# Designing a minibinder against Setaria thioredoxin

The target was thioredoxin from Setaria: MAGLKENAQAKLAVIYFSASWCGPCRFIEPALKQMASTFADVEFIKIDVDELAEVAGEWKVEAMPTFILVKRGKEVSRVVGANKGELERNVEKQRLLISA

The starting binder was: SERRRRARELARLIVSIMLKILREGKASRRDLRLLMKYGRELAKYGPEKYKKFYEQVKRFVERRLNQ

Predicted starting complex, target first:
């Protein structure tokens, strides 16, 4: 039982902190949609901080946008700012790393 | 207003549970049921952003039910 769910734990999740007042967040949205299509094995999760500033603080998010890459319950990388290339490189790297 | 305050409270509860699951790397059935309950309630408030958020919550839950 537990072994079956553990085999799925290698999947990467990208937590994306965004706010309505954040212009750069809007600029990168098309790239995020493209990445979600390209990397179908990666879960992209958008958190709107307009009403959730305390949650952003708990994750030590100090600028928008911030992308936190999580695998097996652990933050493995983060990208601060609307840098599509850096985000894509980090996502591709982390999604391909073999979990021991 | 009361409606806006309740909607904000629901959104905060949902995100808190989702982030807890991501941080722990596992999801209890109770947490998944709460996500669906709060997500459905939030979607009733009407603004399109809450309906879109509920769609995200449904996908989040479905992925974990199918693991």
């Amino acid at each position: 039982m537990a072994g079956l769910k553990e085999n799925a734990q290698a999947k990467l999740a990208v937590i994306y902190f965004s706010a309505s007042w954040c212009g750069p967040c809007r600029f990168i949205e098309p790239a995020l949609k493209q990445m979600a299509s390209t990397f179908a094995d990666v879960e992209f999760i958008k958190i709107d901080v307009d009403e959730l500033a305390e949650v952003a603080g708990e994750w030590k998010v100090e600028a928008m946008p911030t992308f936190i890459l999580v695998k097996r319950g652990k933050e493995v990388s983060r990208v601060v700012g609307a840098n599509k290339g850096e985000l894509e490189r980090n996502v591709e790297k982390q999604r391909l790393l073999i979990s021991a | 207003s009361e409606r806006r305050r309740r909607a904000r409270e629901l959104a905060r509860l949902i995100v808190s549970i989702m982030l807890k699951i991501l941080r722990e790397g596992k999801a209890s059935r109770r947490d998944l049921r709460l996500l669906m309950k709060y997500g459905r309630e939030l979607a009733k408030y009407g603004p399109e952003k809450y309906k879109k958020f509920y769609e995200q919550v449904k996908r989040f839950v479905e992925r974990r039910l199918n693991q």

All structures and binding outcomes here were computed, and none was measured.

## Trial 1: Lys26Arg/Arg64His

Binder Lys26, in a loop, had no stable target contact, while Arg64 in helix 3 formed a salt bridge with target Glu43. The swaps reduced predicted binding relative to the starting design.

Arg26 found no partner either, His64 only grazed Glu43, and binder Arg8 left target Glu51. Histidine is short and mostly neutral, so the lost charge pair may have contributed.

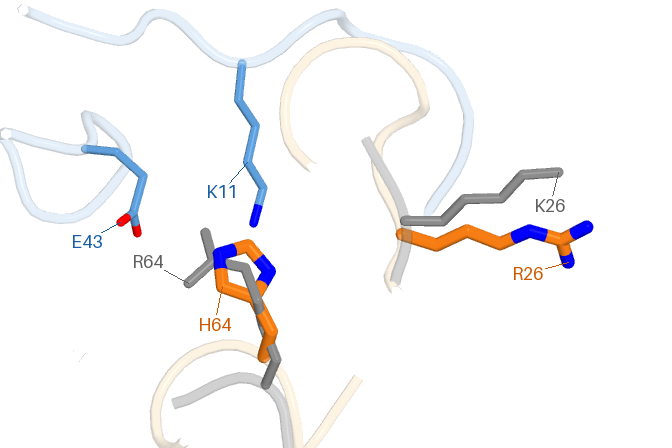
Arg64His/Lys26Arg with target Lys11 and Glu43, the old binder laid onto the new pose; old side chains are gray, new ones orange and target residues blue. Each close-up shows one of several predicted models, with close polar atoms joined by dashes; a bond that most other predictions lack is treated as absent in the text.

## Trial 2: Arg23Lys/Arg63Phe

Binder Arg23 in helix 1 rested on target Trp59, and Arg63 in helix 3 on target Glu43. The variant showed essentially no predicted change, and the starting design was kept.

Lys23 brushed target Gly73, and Phe63 lay against target Lys11. Either the old contacts mattered little in this pose, or gains and losses cancelled.

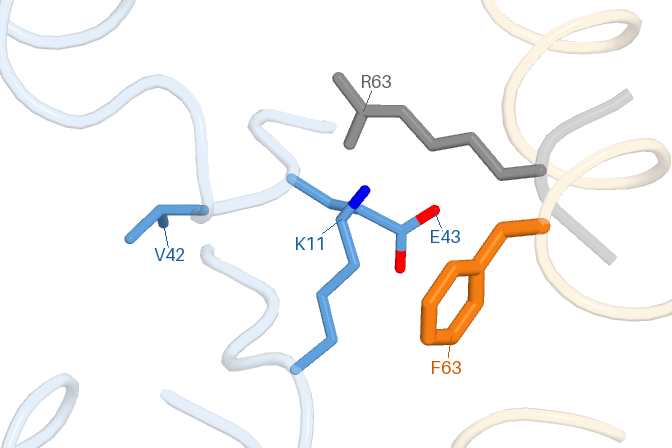
Arg63Phe with target Lys11, Val42 and Glu43.

## Trial 3: Arg12Gln/Gln56Ser/Arg64Gln

Binder Arg12 in helix 1 touched target Leu52. Gln56 in helix 3 lay on target Ile45 and hydrogen-bonded to the Lys46 backbone, and binder Arg64 paired with Glu43. After the swaps, the complex was predicted to form far less readily.

No reliable pose emerged. Serine was perhaps too short to reach the target strand, though the other swaps could also have been responsible.

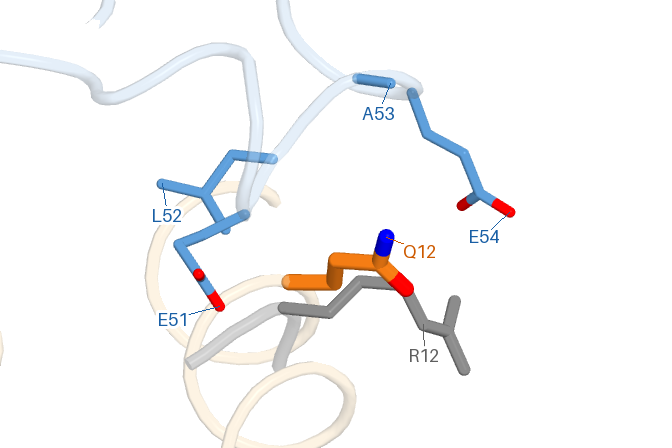
Arg12Gln with target Glu51, Leu52, Ala53 and Glu54.

## Trial 4: Arg8Asn/Phe60Arg/Arg64Lys

Binder Arg8 in helix 1 met target Glu51, Phe60 in helix 3 covered target Ile45, and Arg64 bridged to target Glu43. These swaps seemed to diminish predicted affinity sharply.

The binder could not be placed with confidence. Putting a charge where an aromatic ring had covered isoleucine was a plausible cause, but was not tested alone.

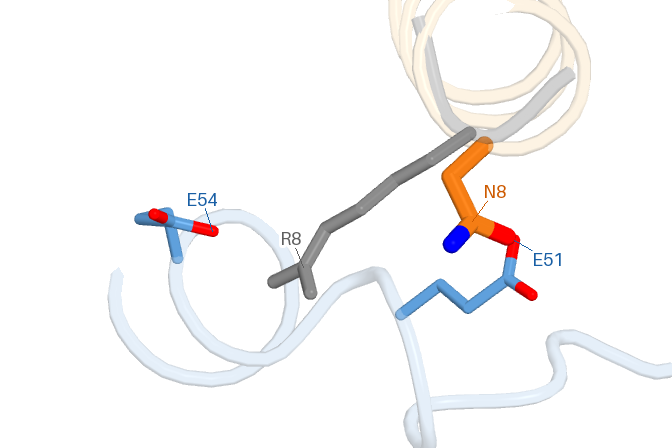
Arg8Asn with target Glu51 and Glu54, the variant laid onto the earlier design's pose.

## Trial 5: Glu24Ile/Tyr50Ala

Binder Glu24 in helix 1 skimmed target Gly73, and Tyr50 in helix 3 hydrogen-bonded to target Glu51. The variant reduced predicted binding.

Ile24 remained marginal, Ala50 had no lasting contact, and binder Lys49 lost its salt bridge to Glu51. Losing these polar links to the target's acidic loop probably mattered.

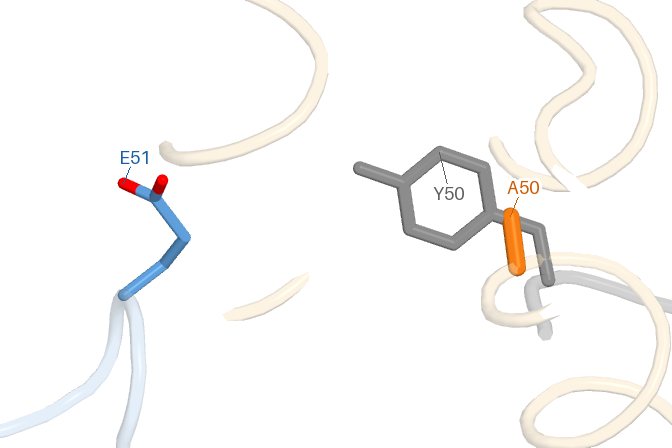
Tyr50Ala with target Glu51.

## Trial 6: Arg8Leu/Arg23Gln

In helix 1, binder Arg8 leaned on target Glu51 and Arg23 on target Trp59. The result was a predicted regression from the best design so far, still the starting one.

Leu8 continued to touch Glu51, while Gln23 lay against target Gly73. Leucine offers a carboxylate no electrostatic attraction, which may explain part of the decline.

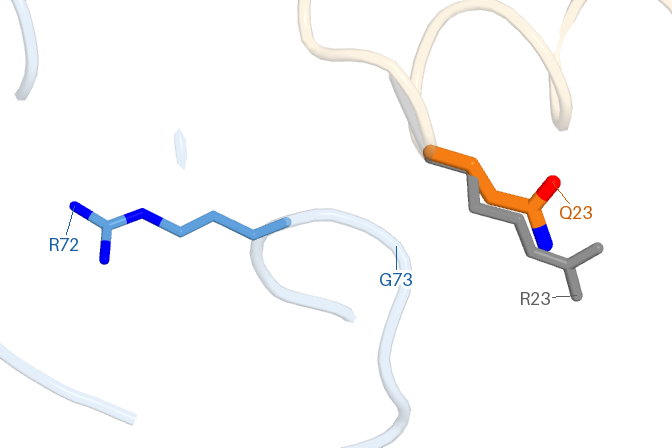
Arg23Gln with target Arg72 and Gly73, the old binder laid onto the new pose.

## Trial 7: Arg8Leu/Leu19Ile/Arg63Gln

Binder Leu19 in helix 1 sat against the target's hydrophobic Ile15, Val55 and Trp59. Binder Arg8 and Arg63 touched target Glu51 and Glu43, respectively. With these swaps, the modelled complex formed much less readily.

Its arrangement was too uncertain to assign contacts. Isoleucine branches close to the backbone and may have fitted poorly, but the removal of positive charges was another candidate.

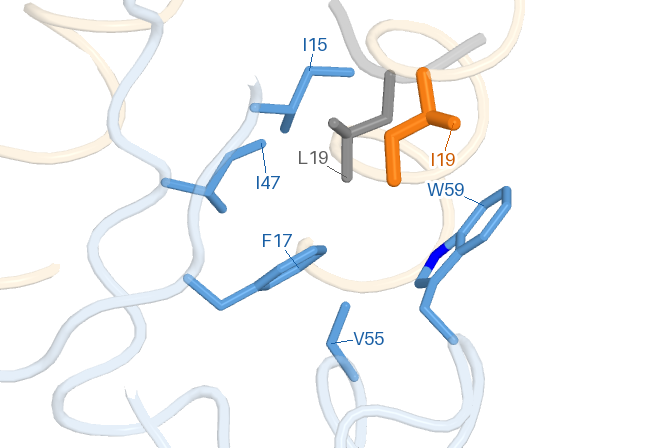
Leu19Ile with target Ile15, Phe17, Ile47, Val55 and Trp59.

## Trial 8: Arg23Ala/Lys52Glu

Binder Arg23 lay on target Trp59, while binder Lys52 in helix 3 had no regular partner. The pair seemed to enhance predicted affinity greatly, and this became the best design so far.

The pose shifted. Ala23 settled against target Arg72, binder Arg8 and Arg12 reached target Glu54, and binder Leu22 made a backbone-to-backbone hydrogen bond with target Lys11. Binder Arg8 and Lys49 gave up their respective packing and salt bridge with target Glu51, and Val15 left target Ile47.

Removing a long, positive side chain near Arg72 may have allowed the new fit. Glu52 sat near the like-charged target Glu51, hardly an obvious benefit, but neither swap was isolated.

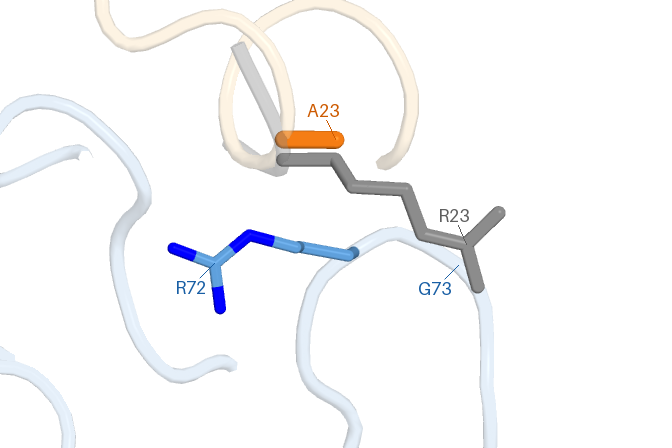
Arg23Ala with target Arg72 and Gly73, the old binder laid onto the new pose.

## Trial 9: Glu24Ile/Tyr50Phe

In the design carrying Arg23Ala/Lys52Glu, binder Glu24 grazed target Gln9 and Tyr50 rested on target Leu52. The swaps lowered predicted binding.

Ile24 made no persistent contact, Phe50 touched target Glu51 and Leu52, and binder Lys49 gained target Asp48. These contacts did not explain the decline. Glu24Ile also appeared in trial 5, so the tyrosine swaps could not be blamed alone.

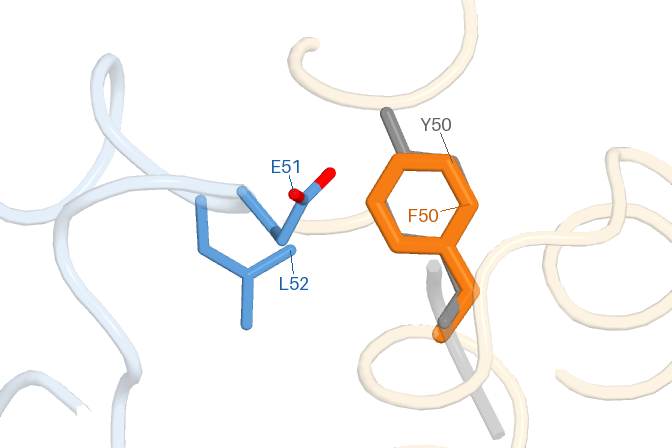
Tyr50Phe with target Glu51 and Leu52.

## Trial 10: Ala23Glu/Arg63Ser

Binder Ala23 adjoined target Arg72, and Arg63 now formed a salt bridge with target Glu43. The variant was a large predicted step back.

Glu23 touched Arg72 without forming a salt bridge. Ser63 lost hold of the target, and binder Phe53 left target Ile47. A useful charge pair had apparently been given up with nothing to replace it.

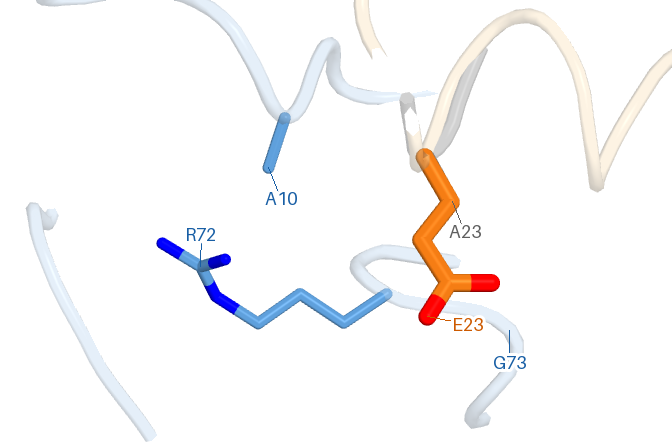
Ala23Glu with target Ala10, Arg72 and Gly73.

## Trial 11: Gly25Leu/Arg63Glu/Arg64Glu

Binder Gly25, in a loop, lightly touched target Gln9 and Ala10, while Arg63 and Arg64 formed salt bridges with target Glu43. Upon these swaps, the complex was expected to form far less readily.

Leu25 spread along target Ala8 through Lys11, and further contacts appeared elsewhere. However, Glu63 faced the negative Glu43, and Glu64 had no steady partner. Replacing attraction with repulsion probably outweighed the extra packing.

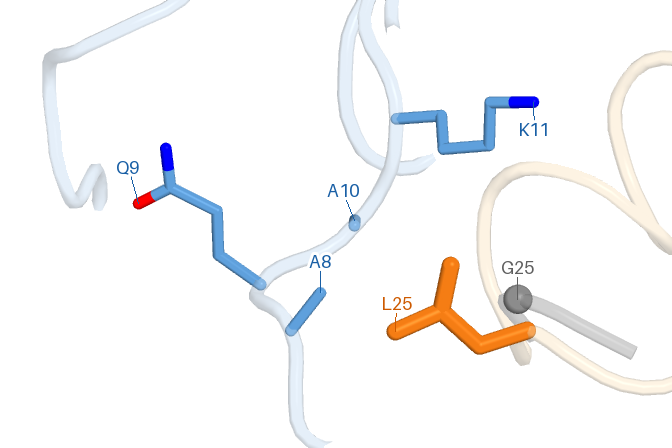
Gly25Leu with target Ala8, Gln9, Ala10 and Lys11.

## Trial 12: Arg40Asp/Lys49Arg/Phe53Met

Binder Arg40 in helix 2 had no consistent target contact. In helix 3, Lys49 touched target Glu51, and Phe53 covered target Ile47 and Leu52. The swaps appeared to weaken predicted affinity.

Asp40 stayed unengaged and Arg49 kept Glu51, but Met53 only skimmed target Lys46, Ile47 and Leu52. Binder Arg8 and Val15 also lost target Glu54 and Val55, respectively. Flexible methionine may have filled the space less well than a ring.

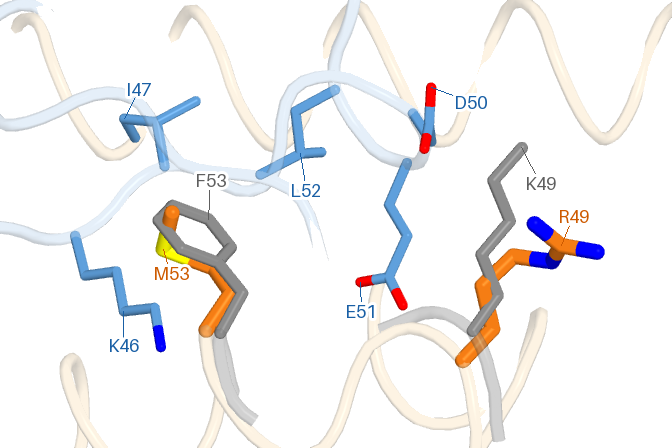
Phe53Met/Lys49Arg with target Lys46, Ile47, Asp50, Glu51 and Leu52.

## Trial 13: Arg12Ala/Val15Leu/Ala23Ile

Along helix 1, binder Arg12 touched target Glu54 and salt-bridged to Glu58, Val15 met target Val55, and Ala23 met target Arg72. This variant cut predicted binding severely.

No trustworthy pose was found. Larger side chains at binder positions 15 and 23 may have crowded the interface just as position 12 lost its reach.

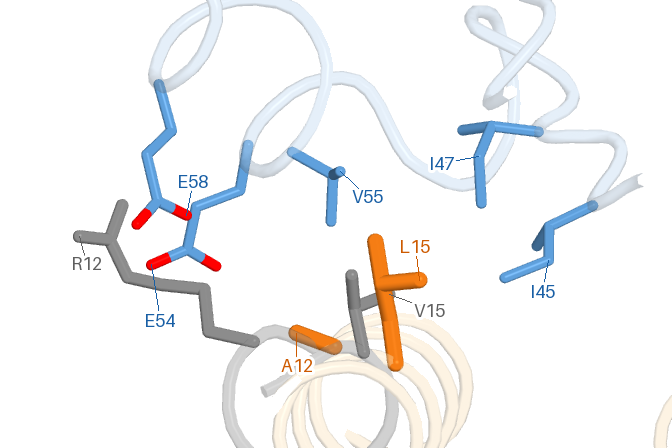
Val15Leu/Arg12Ala with target Ile45, Ile47, Glu54, Val55 and Glu58.

## Trial 14: Arg12Val/Arg64His

Binder Arg12 and Arg64 held salt bridges to target Glu58 and Glu43, respectively. The variant was a predicted improvement and became the best design so far.

Val12 nestled against target Glu54, Val55 and Glu58, while His64 just reached target Lys11 and Glu43. Added hydrophobic contact with Val55 may have repaid the lost bridges. Arg64His had accompanied a decline in trial 1, so its own effect remained unclear.

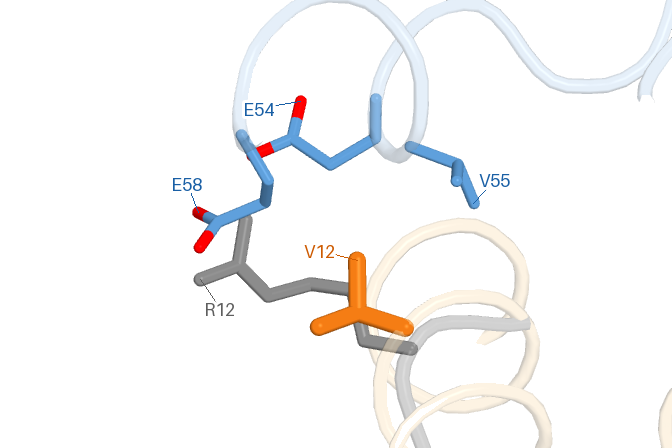
Arg12Val with target Glu54, Val55 and Glu58.

## Trial 15: Arg8His/Ala23Tyr

In the design now including Arg12Val/Arg64His, binder Arg8 salt-bridged to target Glu54, and Ala23 touched target Arg72. After the swaps, the complex formed less readily in the prediction.

His8 still touched Glu54 but lost the bridge. Tyr23 lay on Arg72, and binder Tyr50 gained target Glu51. The missing charge, the added bulk, or both could have been responsible.

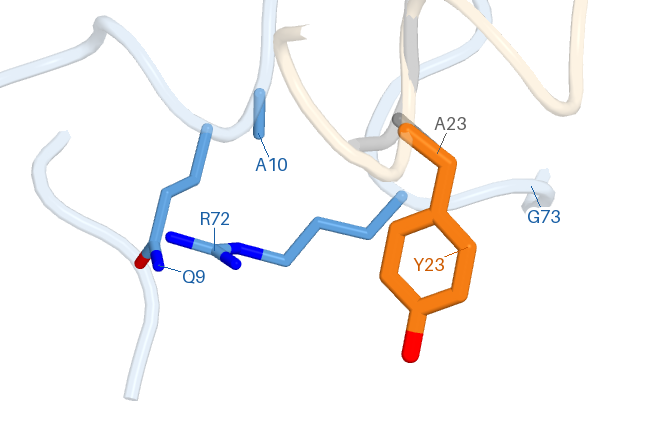
Ala23Tyr with target Gln9, Ala10, Arg72 and Gly73.

## Trial 16: Arg8Lys/Val12Arg/Lys49Arg

Binder Arg8 paired with target Glu54, Val12 contacted target Glu54, Val55 and Glu58, and Lys49 touched target Glu51. The swaps seemed to diminish computed affinity.

Lys8 stayed against Glu54 without a salt bridge, Arg12 kept only Glu58, and Arg49 remained on Glu51. Keeping the charge at position 8 did not preserve the pairing, and losing the Val55 contact may also have hurt in this pose.

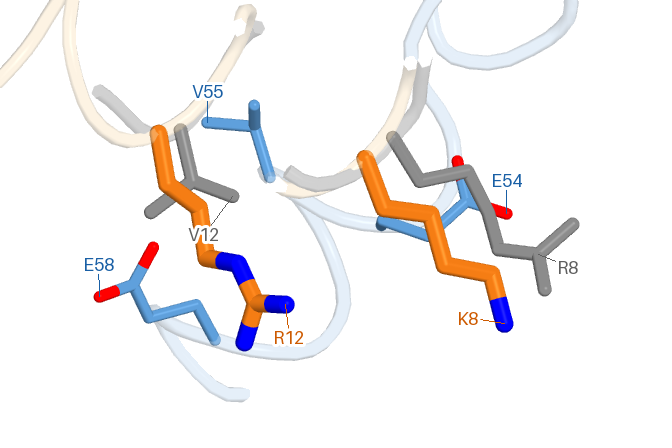
Val12Arg/Arg8Lys with target Glu54, Val55 and Glu58.

## Trial 17: Ala11Gln/Val12Arg/Leu19Phe

In helix 1, binder Ala11 grazed target Leu52 and Val55, Val12 lay on target Glu54, Val55 and Glu58, and Leu19 met target Ile15, Trp59 and Val70. The variant improved predicted binding and was carried forward.

The pose shifted again. Gln11 hydrogen-bonded to target Glu51 and touched Leu52, Phe19 covered target Ile15 and Val55, and Arg12 became peripheral. Binder Arg8 moved from Glu54 back to Glu51, Val15 from Val55 to Ile47, and Lys49 regained its Glu51 salt bridge, while Leu22 lost its backbone bond. The new polar link and the larger hydrophobic side chain plausibly helped, though neither was tested separately.

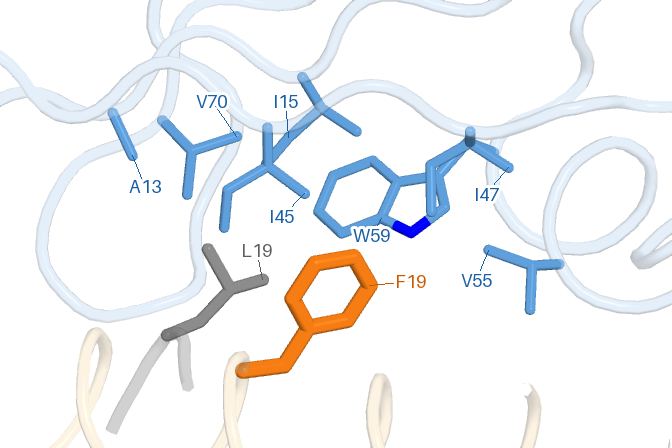
Leu19Phe with target Ala13, Ile15, Ile45, Ile47, Val55, Trp59 and Val70.

## The final design

The best design overall came from trial 17. It carried Ala11Gln/Leu19Phe/Arg23Ala/Lys52Glu/Arg64His, with position 12 back at arginine. Its interface was confidently modelled, and its predicted binding was far better than at the start.

Its sequence was: SERRRRARELQRLIVSIMFKILAEGKASRRDLRLLMKYGRELAKYGPEKYKEFYEQVKRFVERHLNQ

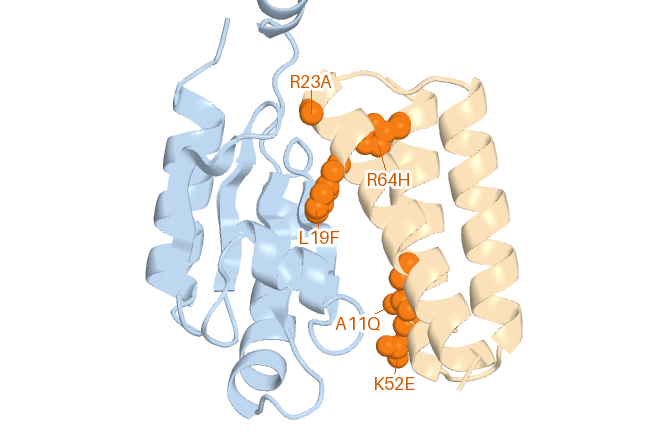
The whole final complex, with the target pale blue, the binder pale orange and side chains that differ from the start as orange spheres.

## What this target wants from a binder

The predictions favored a hydrophobic center. Binder Val15, Met18, Phe19, Leu22 and Phe60 covered target Ala13, Ile15, Ile45, Ile47 and Val55, while binder Gln56 hydrogen-bonded to the target's Lys46 backbone.

At the acidic edges, they favored positive charges and hydrogen-bond donors. Binder Arg8, Gln11, Lys49 and Tyr50 surrounded target Glu51. Binder Arg63 and His64 engaged target Glu43, with Arg63 also bonding to the backbone of target Ala40 and Val42. Small alanine suited binder position 23, while the preference at position 12 seemed to depend on the pose.

Since swaps always came in groups, the cautions are inferences. The predictions argued against acidic residues facing target Glu43, replacing binder Arg8, shortening Gln56, putting bulk at position 23, and giving up the aromatic rings at positions 53 and 60.